# A helical minibinder against a Bifidobacterium nucleoside 2-deoxyribosyltransferase

The starting design was a 63-residue minibinder that laid two helices against its target, a nucleoside 2-deoxyribosyltransferase from Bifidobacterium. All structures and outcomes here came from computational prediction, with nothing measured at the bench.

Target sequence: METLIDENVEFTSSEPIYDFYVAGPFFTNTEVESMERLEKVLQDRHKKLFMPRFAGGQDSIAEDGGKAVFAKDVQAIRNSKAIIANLVDDDPGTLFEIGYAYALGKPVYLYNEGMEPGAKMNLMLVRSAKVILTGPADLEALLDSGEFEAVDVTIY

Starting binder: NPELRRLKAKWSQAAAELLGVMVAKDRGFYGDDEPEYERAFDEAYDRFFKKGQRYHALAMALQ

A model of the two together, with the target as the first chain:
């Protein structure tokens, strides 16, 4: 019990540990490469990150059906100032994390790489988002200056 | 691939159901009935996990 959460996560803390919970799938090479581009921008700027891709927990799948890693990820969302979520492949696990973060009142940054002006985007995602980014350059601009050009989307 | 889309939709539905259980717990819906929450969570989590596994198994098989 003590080894998993209580030395690095303060249950009674009112302040988040991480700047971002970095959500997104990593099952395919395309997904991993997209995540790496997102993560590099954040890492180069020394953001404090929870990255599920590196958090471990492979034993949890075999031992309890992934419940321990799920609980760890949920707690990390709670301990993050915001979620940044890579929408590559419309991964339902990522969509769950967005929904939960939104329900907790966390700012939602959506990262939809390669999205062109006028692209169709789900109404619930658009209205949940504080920011919608189309790739590394948008994220760099946002982090470096606080400003970037908003992208037009077609809500559906 | 229609089969992948169908499995993804089922996985998404299970994810939404799990989300609903967790938010309801956070909002006090279950009150002091921790066993009722635990049953609801376990059932929703099992569906979420299994649907995700089924989706990924097919996705891997189609590569």
């Amino acid at each position: 019990m003590e080894t998993l959460i209580d030395e690095n996560v303060e249950f009674t803390s009112s302040e988040p540990i991480y700047d971002f919970y970095v959500a997104g799938p990593f099952f395919t090479n395309t997904e991993v490469e997209s995540m790496e581009r997102l993560e590099k921008v954040l890492q180069d700027r020394h953001k404090k990150l929870f990255m599920p891709r590196f958090a471990g927990g492979q034993d949890s799948i075999a031992e309890d059906g992934g419940k321990a890693v799920f609980a760890k990820d949920v707690q990390a969302i709670r301990n993050s100032k915001a979620i940044i979520a890579n929408l590559v492949d419309d991964d339902p696990g990522t969509l769950f994390e967005i929904g939960y973060a939104y329900a907790l009142g966390k700012p939602v940054y959506l990262y939809n790489e390669g999205m062109e002006p006028g692209a169709k985007m789900n109404l619930m995602l658009v209205r949940s988002a504080k920011v919608i980014l189309t790739g590394p350059a948008d994220l760099e601009a946002l982090l470096d200056s606080g400003e970037f050009e908003a992208v037009d989307v077609t809500i559906y | 691939n229609p089969e992948l889309r169908r499995l993804k939709a089922k996985w998404s539905q299970a994810a939404a159901e799990l989300l609903g259980v967790m938010v309801a717990k956070d909002r006090g819906f279950y009150g002091d009935d921790e066993p009722e929450y635990e049953r609801a969570f376990d059932e929703a989590y099992d569906r979420f996990f299994k649907k995700g596994q089924r989706y990924h198994a097919l996705a891997m098989a189609l590569q």

On the binder's helix 1, Lys8, Trp11 and Ser12 gathered around the target's Pro92. Leu18, Leu19 and Met22 covered a largely hydrophobic patch made of the target's Phe70, Val74, Phe96, Gly99 and Tyr100, while the binder's Asp26 paired with the target's Arg78. From helix 2, Phe41, Asp42, Tyr45 and Phe49 lined the target's stretch from Ile61 to Phe70, and His56 rested on the target's Phe27.

Each mutant was built from, and compared with, the best design so far, called the template.

## Helix 1 and the binder's tail

The first mutant, L19F, ranked far lower than the starting design. The binder's Leu19 had nestled against the target's Phe96, Gly99 and Tyr100, but with phenylalanine the complex could not be modelled reliably. Glycine leaves a shallow hollow on a helix surface, and this one may have suited leucine's shape better than a large, flat ring.

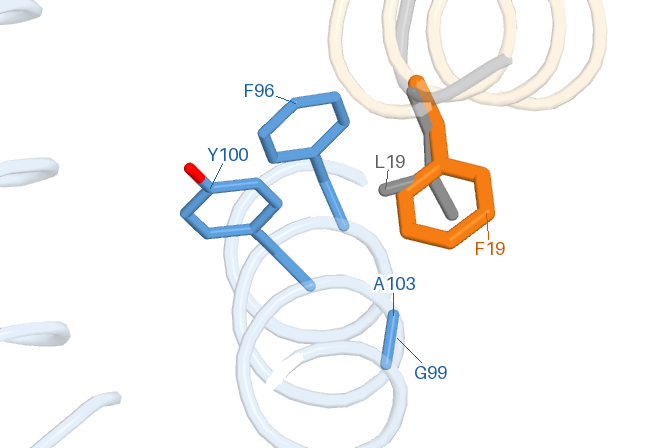
L19F beside the target's Phe96, Gly99 and Tyr100, with the old side chain in gray, the new one in orange and target residues in blue. Only one of the repeated predictions is pictured each time, with dashes for its possible hydrogen bonds; some don't hold up in repeat predictions, and the text doesn't count them.

With K8N and D26L together, predicted binding was stronger. Asn8 stayed against the target's Pro92 and hydrogen-bonded to the backbone of Asp90, where lysine had used Asp89. Leu26 gave up aspartate's salt bridge to the target's Arg78 and hydrogen bond to Tyr100, lying instead against Tyr100 and Leu104. The binder's Val23 also reached the target's Ala103. A broader hydrophobic surface may have helped, but the two edits' contributions could not be separated. This mutant became the template.

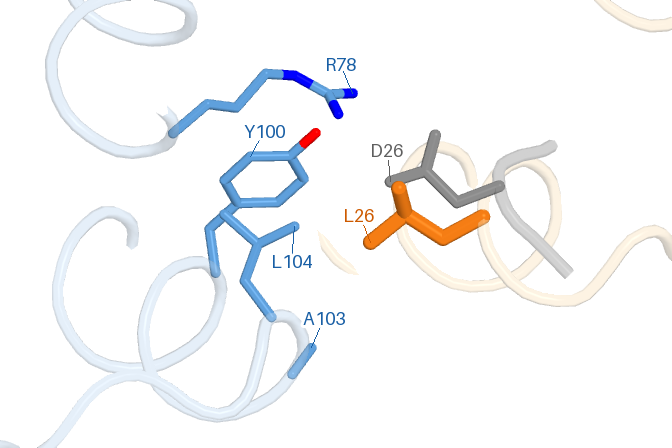
D26L among the target's Arg78, Tyr100, Ala103 and Leu104.

Q63F, at the binder's C-terminus, weakened predicted binding. Gln63 had only grazed the target's Phe27 and Thr28, and phenylalanine found no lasting partner. An exposed hydrophobic ring may have been a liability here, though such faint contacts explained little.

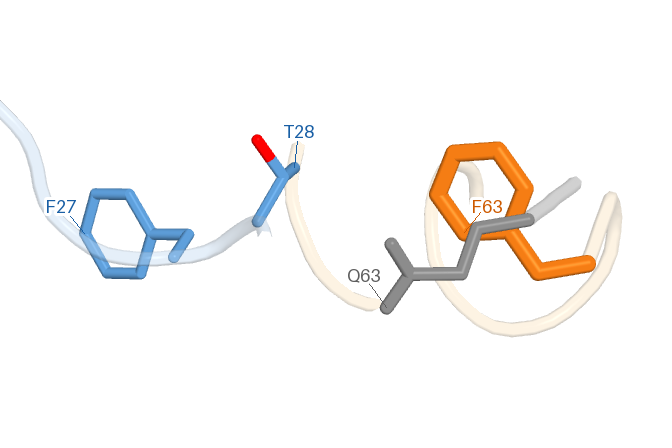
Q63F near the target's Phe27 and Thr28.

## Around the target's Phe70

The double mutant M22N and D42G fell far lower in the ranking. The binder's Met22 had spanned the target's Phe70, Val74, Phe96 and Tyr100, and its Asp42 had formed a salt bridge with the target's Lys67. The mutant had no dependable placement. Either edit could have done harm, since asparagine brought a polar amide to a greasy site, while glycine removed a charge and tends to loosen helices.

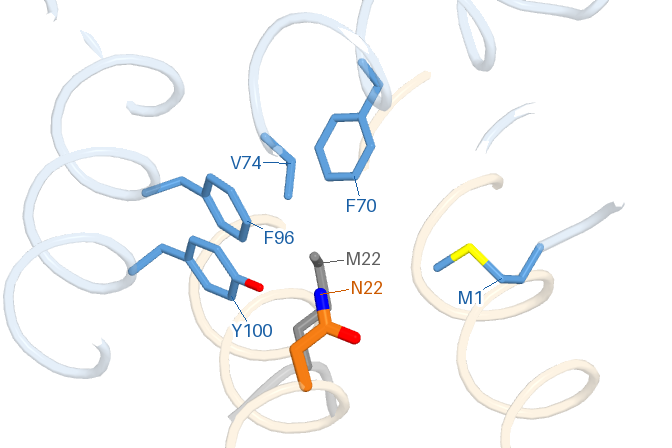
M22N, laid onto the template's pose, with the target's Phe70, Val74, Phe96 and Tyr100.

Predicted binding was also much weaker with F41D. In the template, the binder's Phe41 touched the target's Met1, Ile5 and Phe70; with aspartate, the binding position became uncertain. A short, charged side chain was probably unable to cover these nonpolar neighbours, and would have been costly to shield from water.

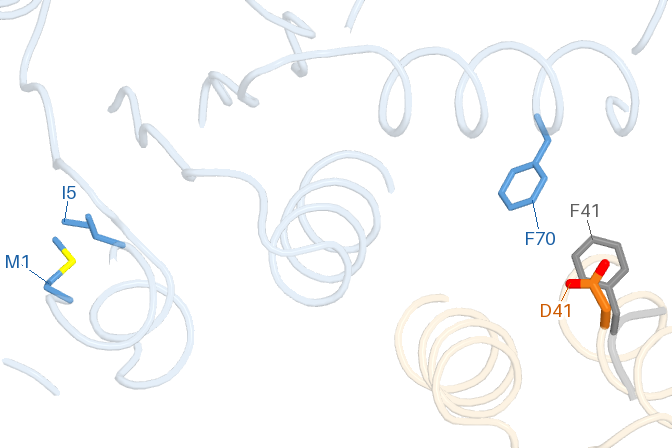
F41D facing the target's Met1, Ile5 and Phe70.

## The rim near the target's Ala103 and the Phe70 contact

L26E left the ranking essentially unchanged. Glutamate restored the salt bridge to the target's Arg78 and the hydrogen bond to Tyr100 while still lying against Leu104, and the binder's Trp11 picked up the target's Gly93. This rim position apparently accepted either a hydrophobic side chain or an acid long enough to pack as well as pair. The template kept Leu26.

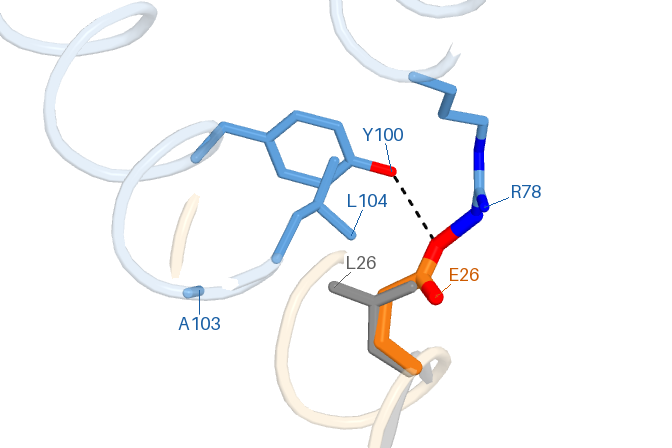
L26E with the target's Arg78, Tyr100 and Leu104.

The neighbouring edit R27N ranked higher. The binder's Arg27 had hydrogen-bonded to the backbone of the target's Ala103, whereas asparagine made no persistent contact. Trp11 again reached the target's Gly93, but that had also happened with L26E without benefit, so the contacts did not account for the gain. Asn27 was carried forward.

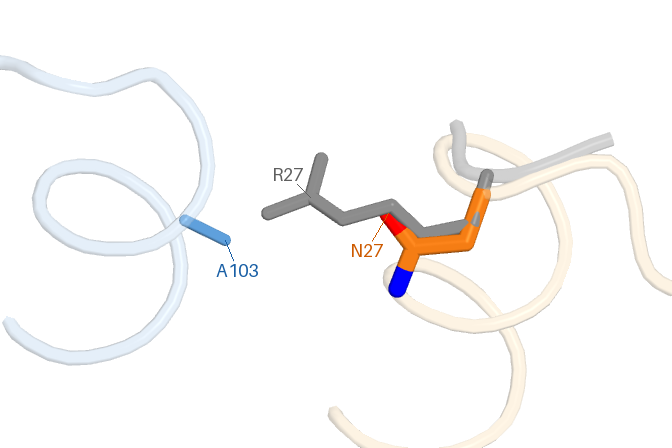
R27N next to the target's Ala103.

F41M gave weaker predicted binding. Methionine merely brushed the target's Phe70, on which the binder's Phe41 had rested. Farther off, the binder's Trp11 lost the target's Asp91 and Gly93, and its Val23 lost Ala103. Taken with F41D, this suggested that a hydrophobic side chain was only part of the requirement, and that the broad aromatic ring helped seat the binder.

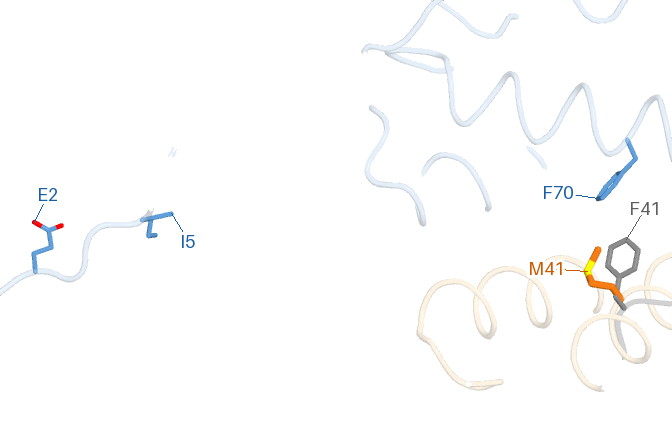
F41M beside the target's Ile5 and Phe70.

## Helix 1 against the target's Pro92 and Phe96

Combining A15E with K25I produced a mutant that ranked far lower. The binder's Ala15 had lightly touched the target's Pro92 and Phe96, while Lys25 had no regular partner on the target. No trustworthy arrangement emerged for the mutant. Crowding a charged glutamate into alanine's small space was the likelier cause, although K25I could not be excluded.

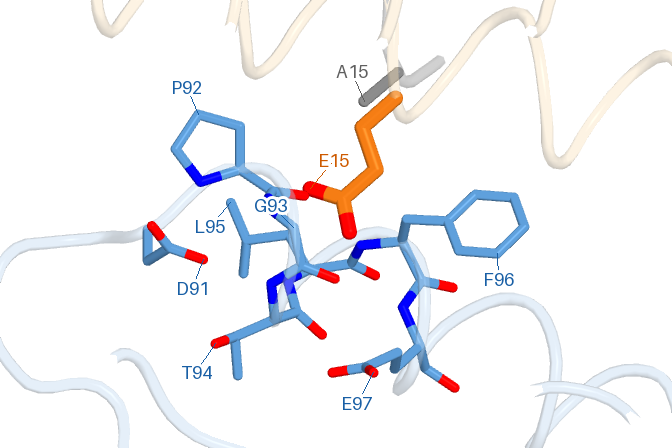
A15E, laid onto the template's pose, with the target's residues from Asp91 to Glu97.

W11F strengthened predicted binding. The binder's Trp11 had lain across the target's Asp91, Pro92 and Gly93. Phenylalanine kept Pro92 and Gly93 but released Asp91, which now hydrogen-bonded to the binder's His56. The smaller ring plausibly preserved the useful packing on proline while leaving the aspartate room for a polar partner. This mutant became the template.

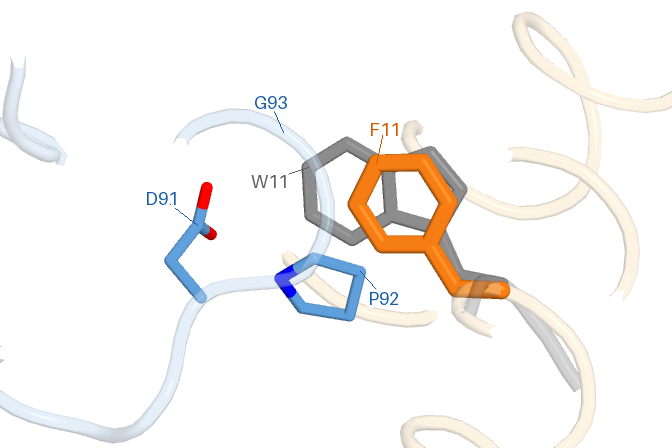
W11F over the target's Asp91, Pro92 and Gly93.

For M22A, predicted binding was far weaker. Alanine retained the target's Tyr100 but could not reach Phe70, Val74 or Phe96, and the binder's Phe11 slipped off the target's Gly93. Because this edit came alone, it isolated the importance of Met22, whose long side chain probably filled a space that alanine left empty.

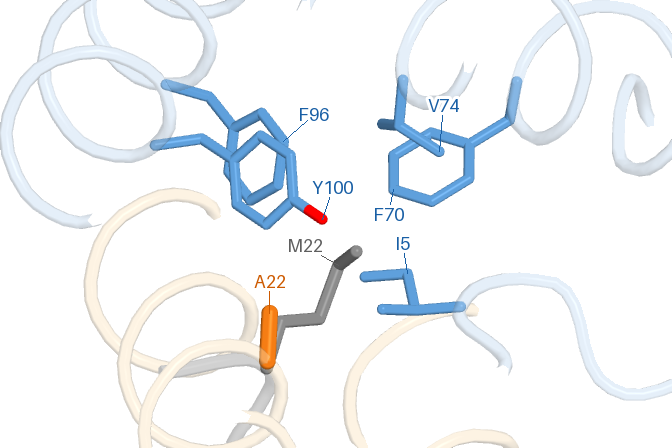
M22A amid the target's Phe70, Val74, Phe96 and Tyr100.

M22K paired with E34D likewise ranked far lower. The binder's Glu34 had made no stable target contact, so suspicion fell mainly on position 22, though the edits were not separated. Lysine roughly matches methionine's length but would have carried a charge into the target's hydrophobic patch, and the model could not dock this mutant with confidence.

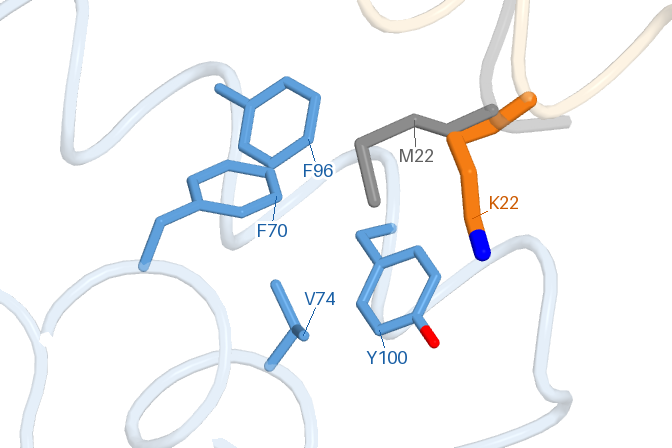
M22K with the target's Phe70, Val74, Phe96 and Tyr100.

## Helix 2 and the hydrophobic patch

E38H made no appreciable difference to predicted binding. The binder's Glu38 had only skimmed the target's Met1, and histidine held no contact, so there seemed little to gain or lose. The template stayed as it was.

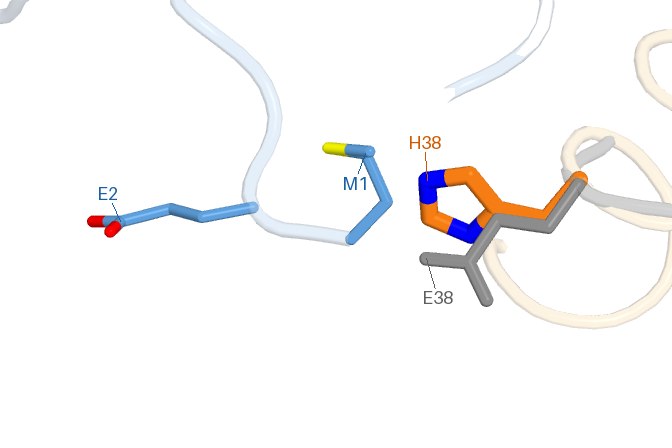
E38H near the target's Met1 and Glu2.

The mutant carrying M22L and Y45R ranked lower. Leu22 kept the target's Phe96 and Tyr100 but missed Phe70 and Val74. Arg45 lost tyrosine's packing on the target's Phe70 and its hydrogen bonds to the Gly65 and Gly66 backbone. It formed a salt bridge with the target's Glu7, but sat close to the like-charged Lys67, which lost its pairing with the binder's Asp42.

The binder's Val23 and Leu26 also shed contacts, and new ones from its Phe41 and Phe48 evidently did not compensate. Both edits withdrew from the target's Phe70, so neither could be singled out.

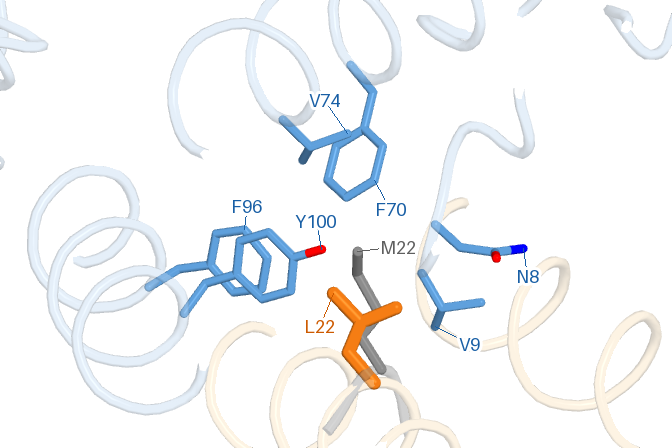
M22L against the target's Phe70, Val74, Phe96 and Tyr100.

With E38T, the ranking again held about level. Threonine gave up glutamate's faint touch on the target's Met1, as histidine had, suggesting that this binder position lay outside the working interface. Glu38 was retained.

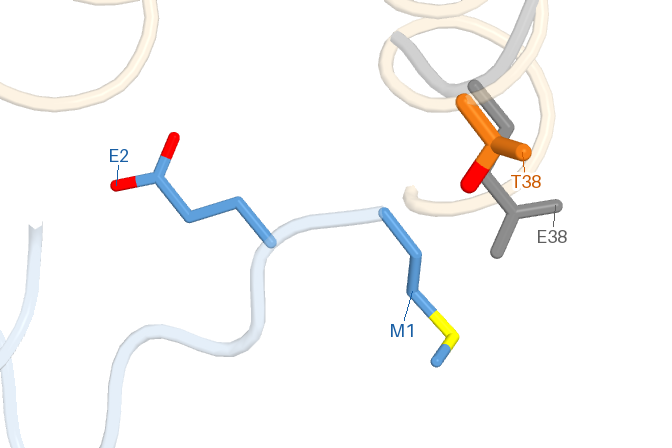
E38T near the target's Met1 and Glu2.

L19I made predicted binding much weaker. Isoleucine still met the target's Phe96 and Gly99, but both it and the binder's Leu26 lost Tyr100, while the binder's Ala15 and Phe48 settled onto the target's Phe96. Isoleucine has leucine's size but branches nearer the backbone, which may have shifted the helix. Together with L19F, this pointed to a site selective for shape.

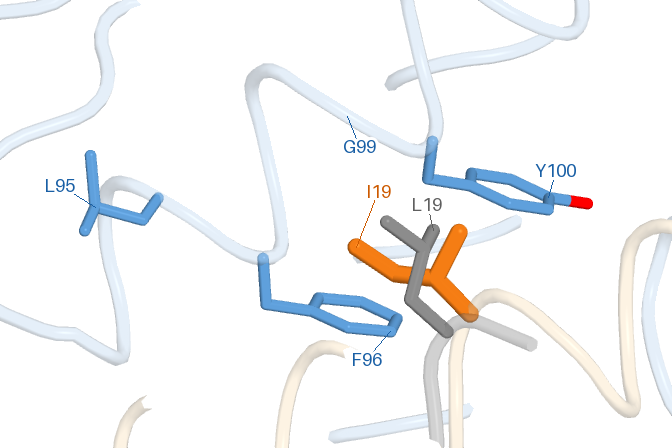
L19I beside the target's Phe96, Gly99 and Tyr100.

Y37F ranked about the same as the template. Neither ring at this binder position engaged the target consistently, so the hydroxyl appeared dispensable. The binder's Leu26 traded the target's Tyr100 for Ala103, and its Phe48 left Phe70, without a clear net effect. The edit was not kept.

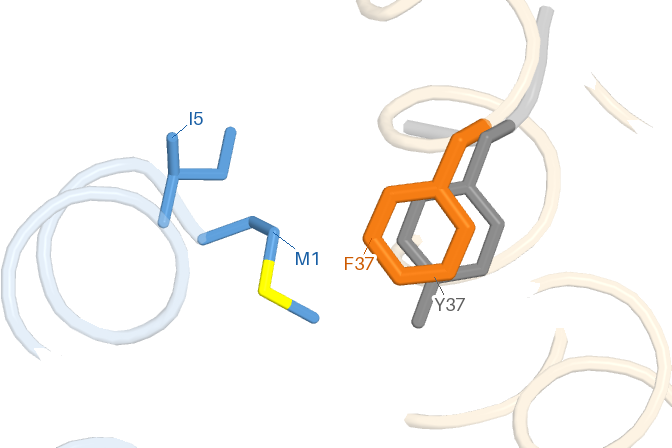
Y37F with the target's Met1 and Ile5.

## The whole interface

The best design carried K8N, W11F, D26L and R27N. It ranked far higher than the start, and its interface was predicted with confidence.

Final binder: NPELRRLNAKFSQAAAELLGVMVAKLNGFYGDDEPEYERAFDEAYDRFFKKGQRYHALAMALQ

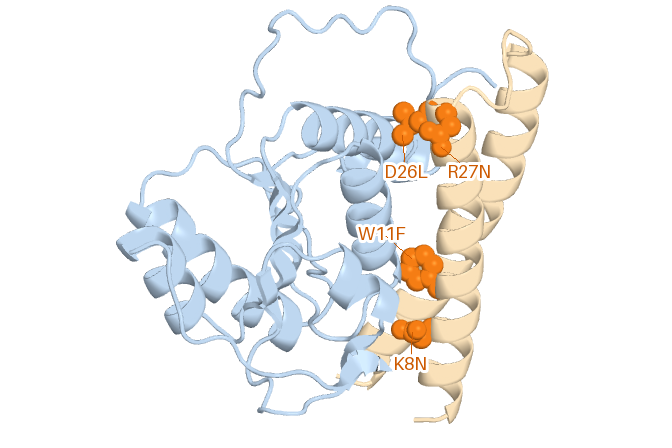
The final complex, with the target in pale blue, the binder in pale orange and side chains that differ from the start as orange spheres.

The predictions favored a close hydrophobic fit over the target's Phe70, Val74, Phe96, Gly99 and Tyr100. On the binder, this meant leucine at 19, a long, uncharged methionine at 22 and an aromatic ring at 41, supported by Leu18. The binder's Tyr45 and Asp42 complemented the target's Gly65 to Lys67 with backbone hydrogen bonds and a salt bridge, although neither was edited alone.

Around the target's Pro92, the models preferred phenylalanine to tryptophan at binder position 11, accompanied by a hydrogen bond from the binder's His56 to the target's Asp91. Elsewhere on the binder's rim, position 26 took leucine or glutamate, asparagine outranked arginine at 27, and positions 37 and 38 tolerated the edits tried.

The predictions argued against reshaping the binder's Leu19, shortening Met22, replacing Phe41 or ending the chain in phenylalanine. Above all, they disfavored losing close packing on the hydrophobic patch, and every mutant that placed a charge there, at binder position 15, 22 or 41, ranked far lower.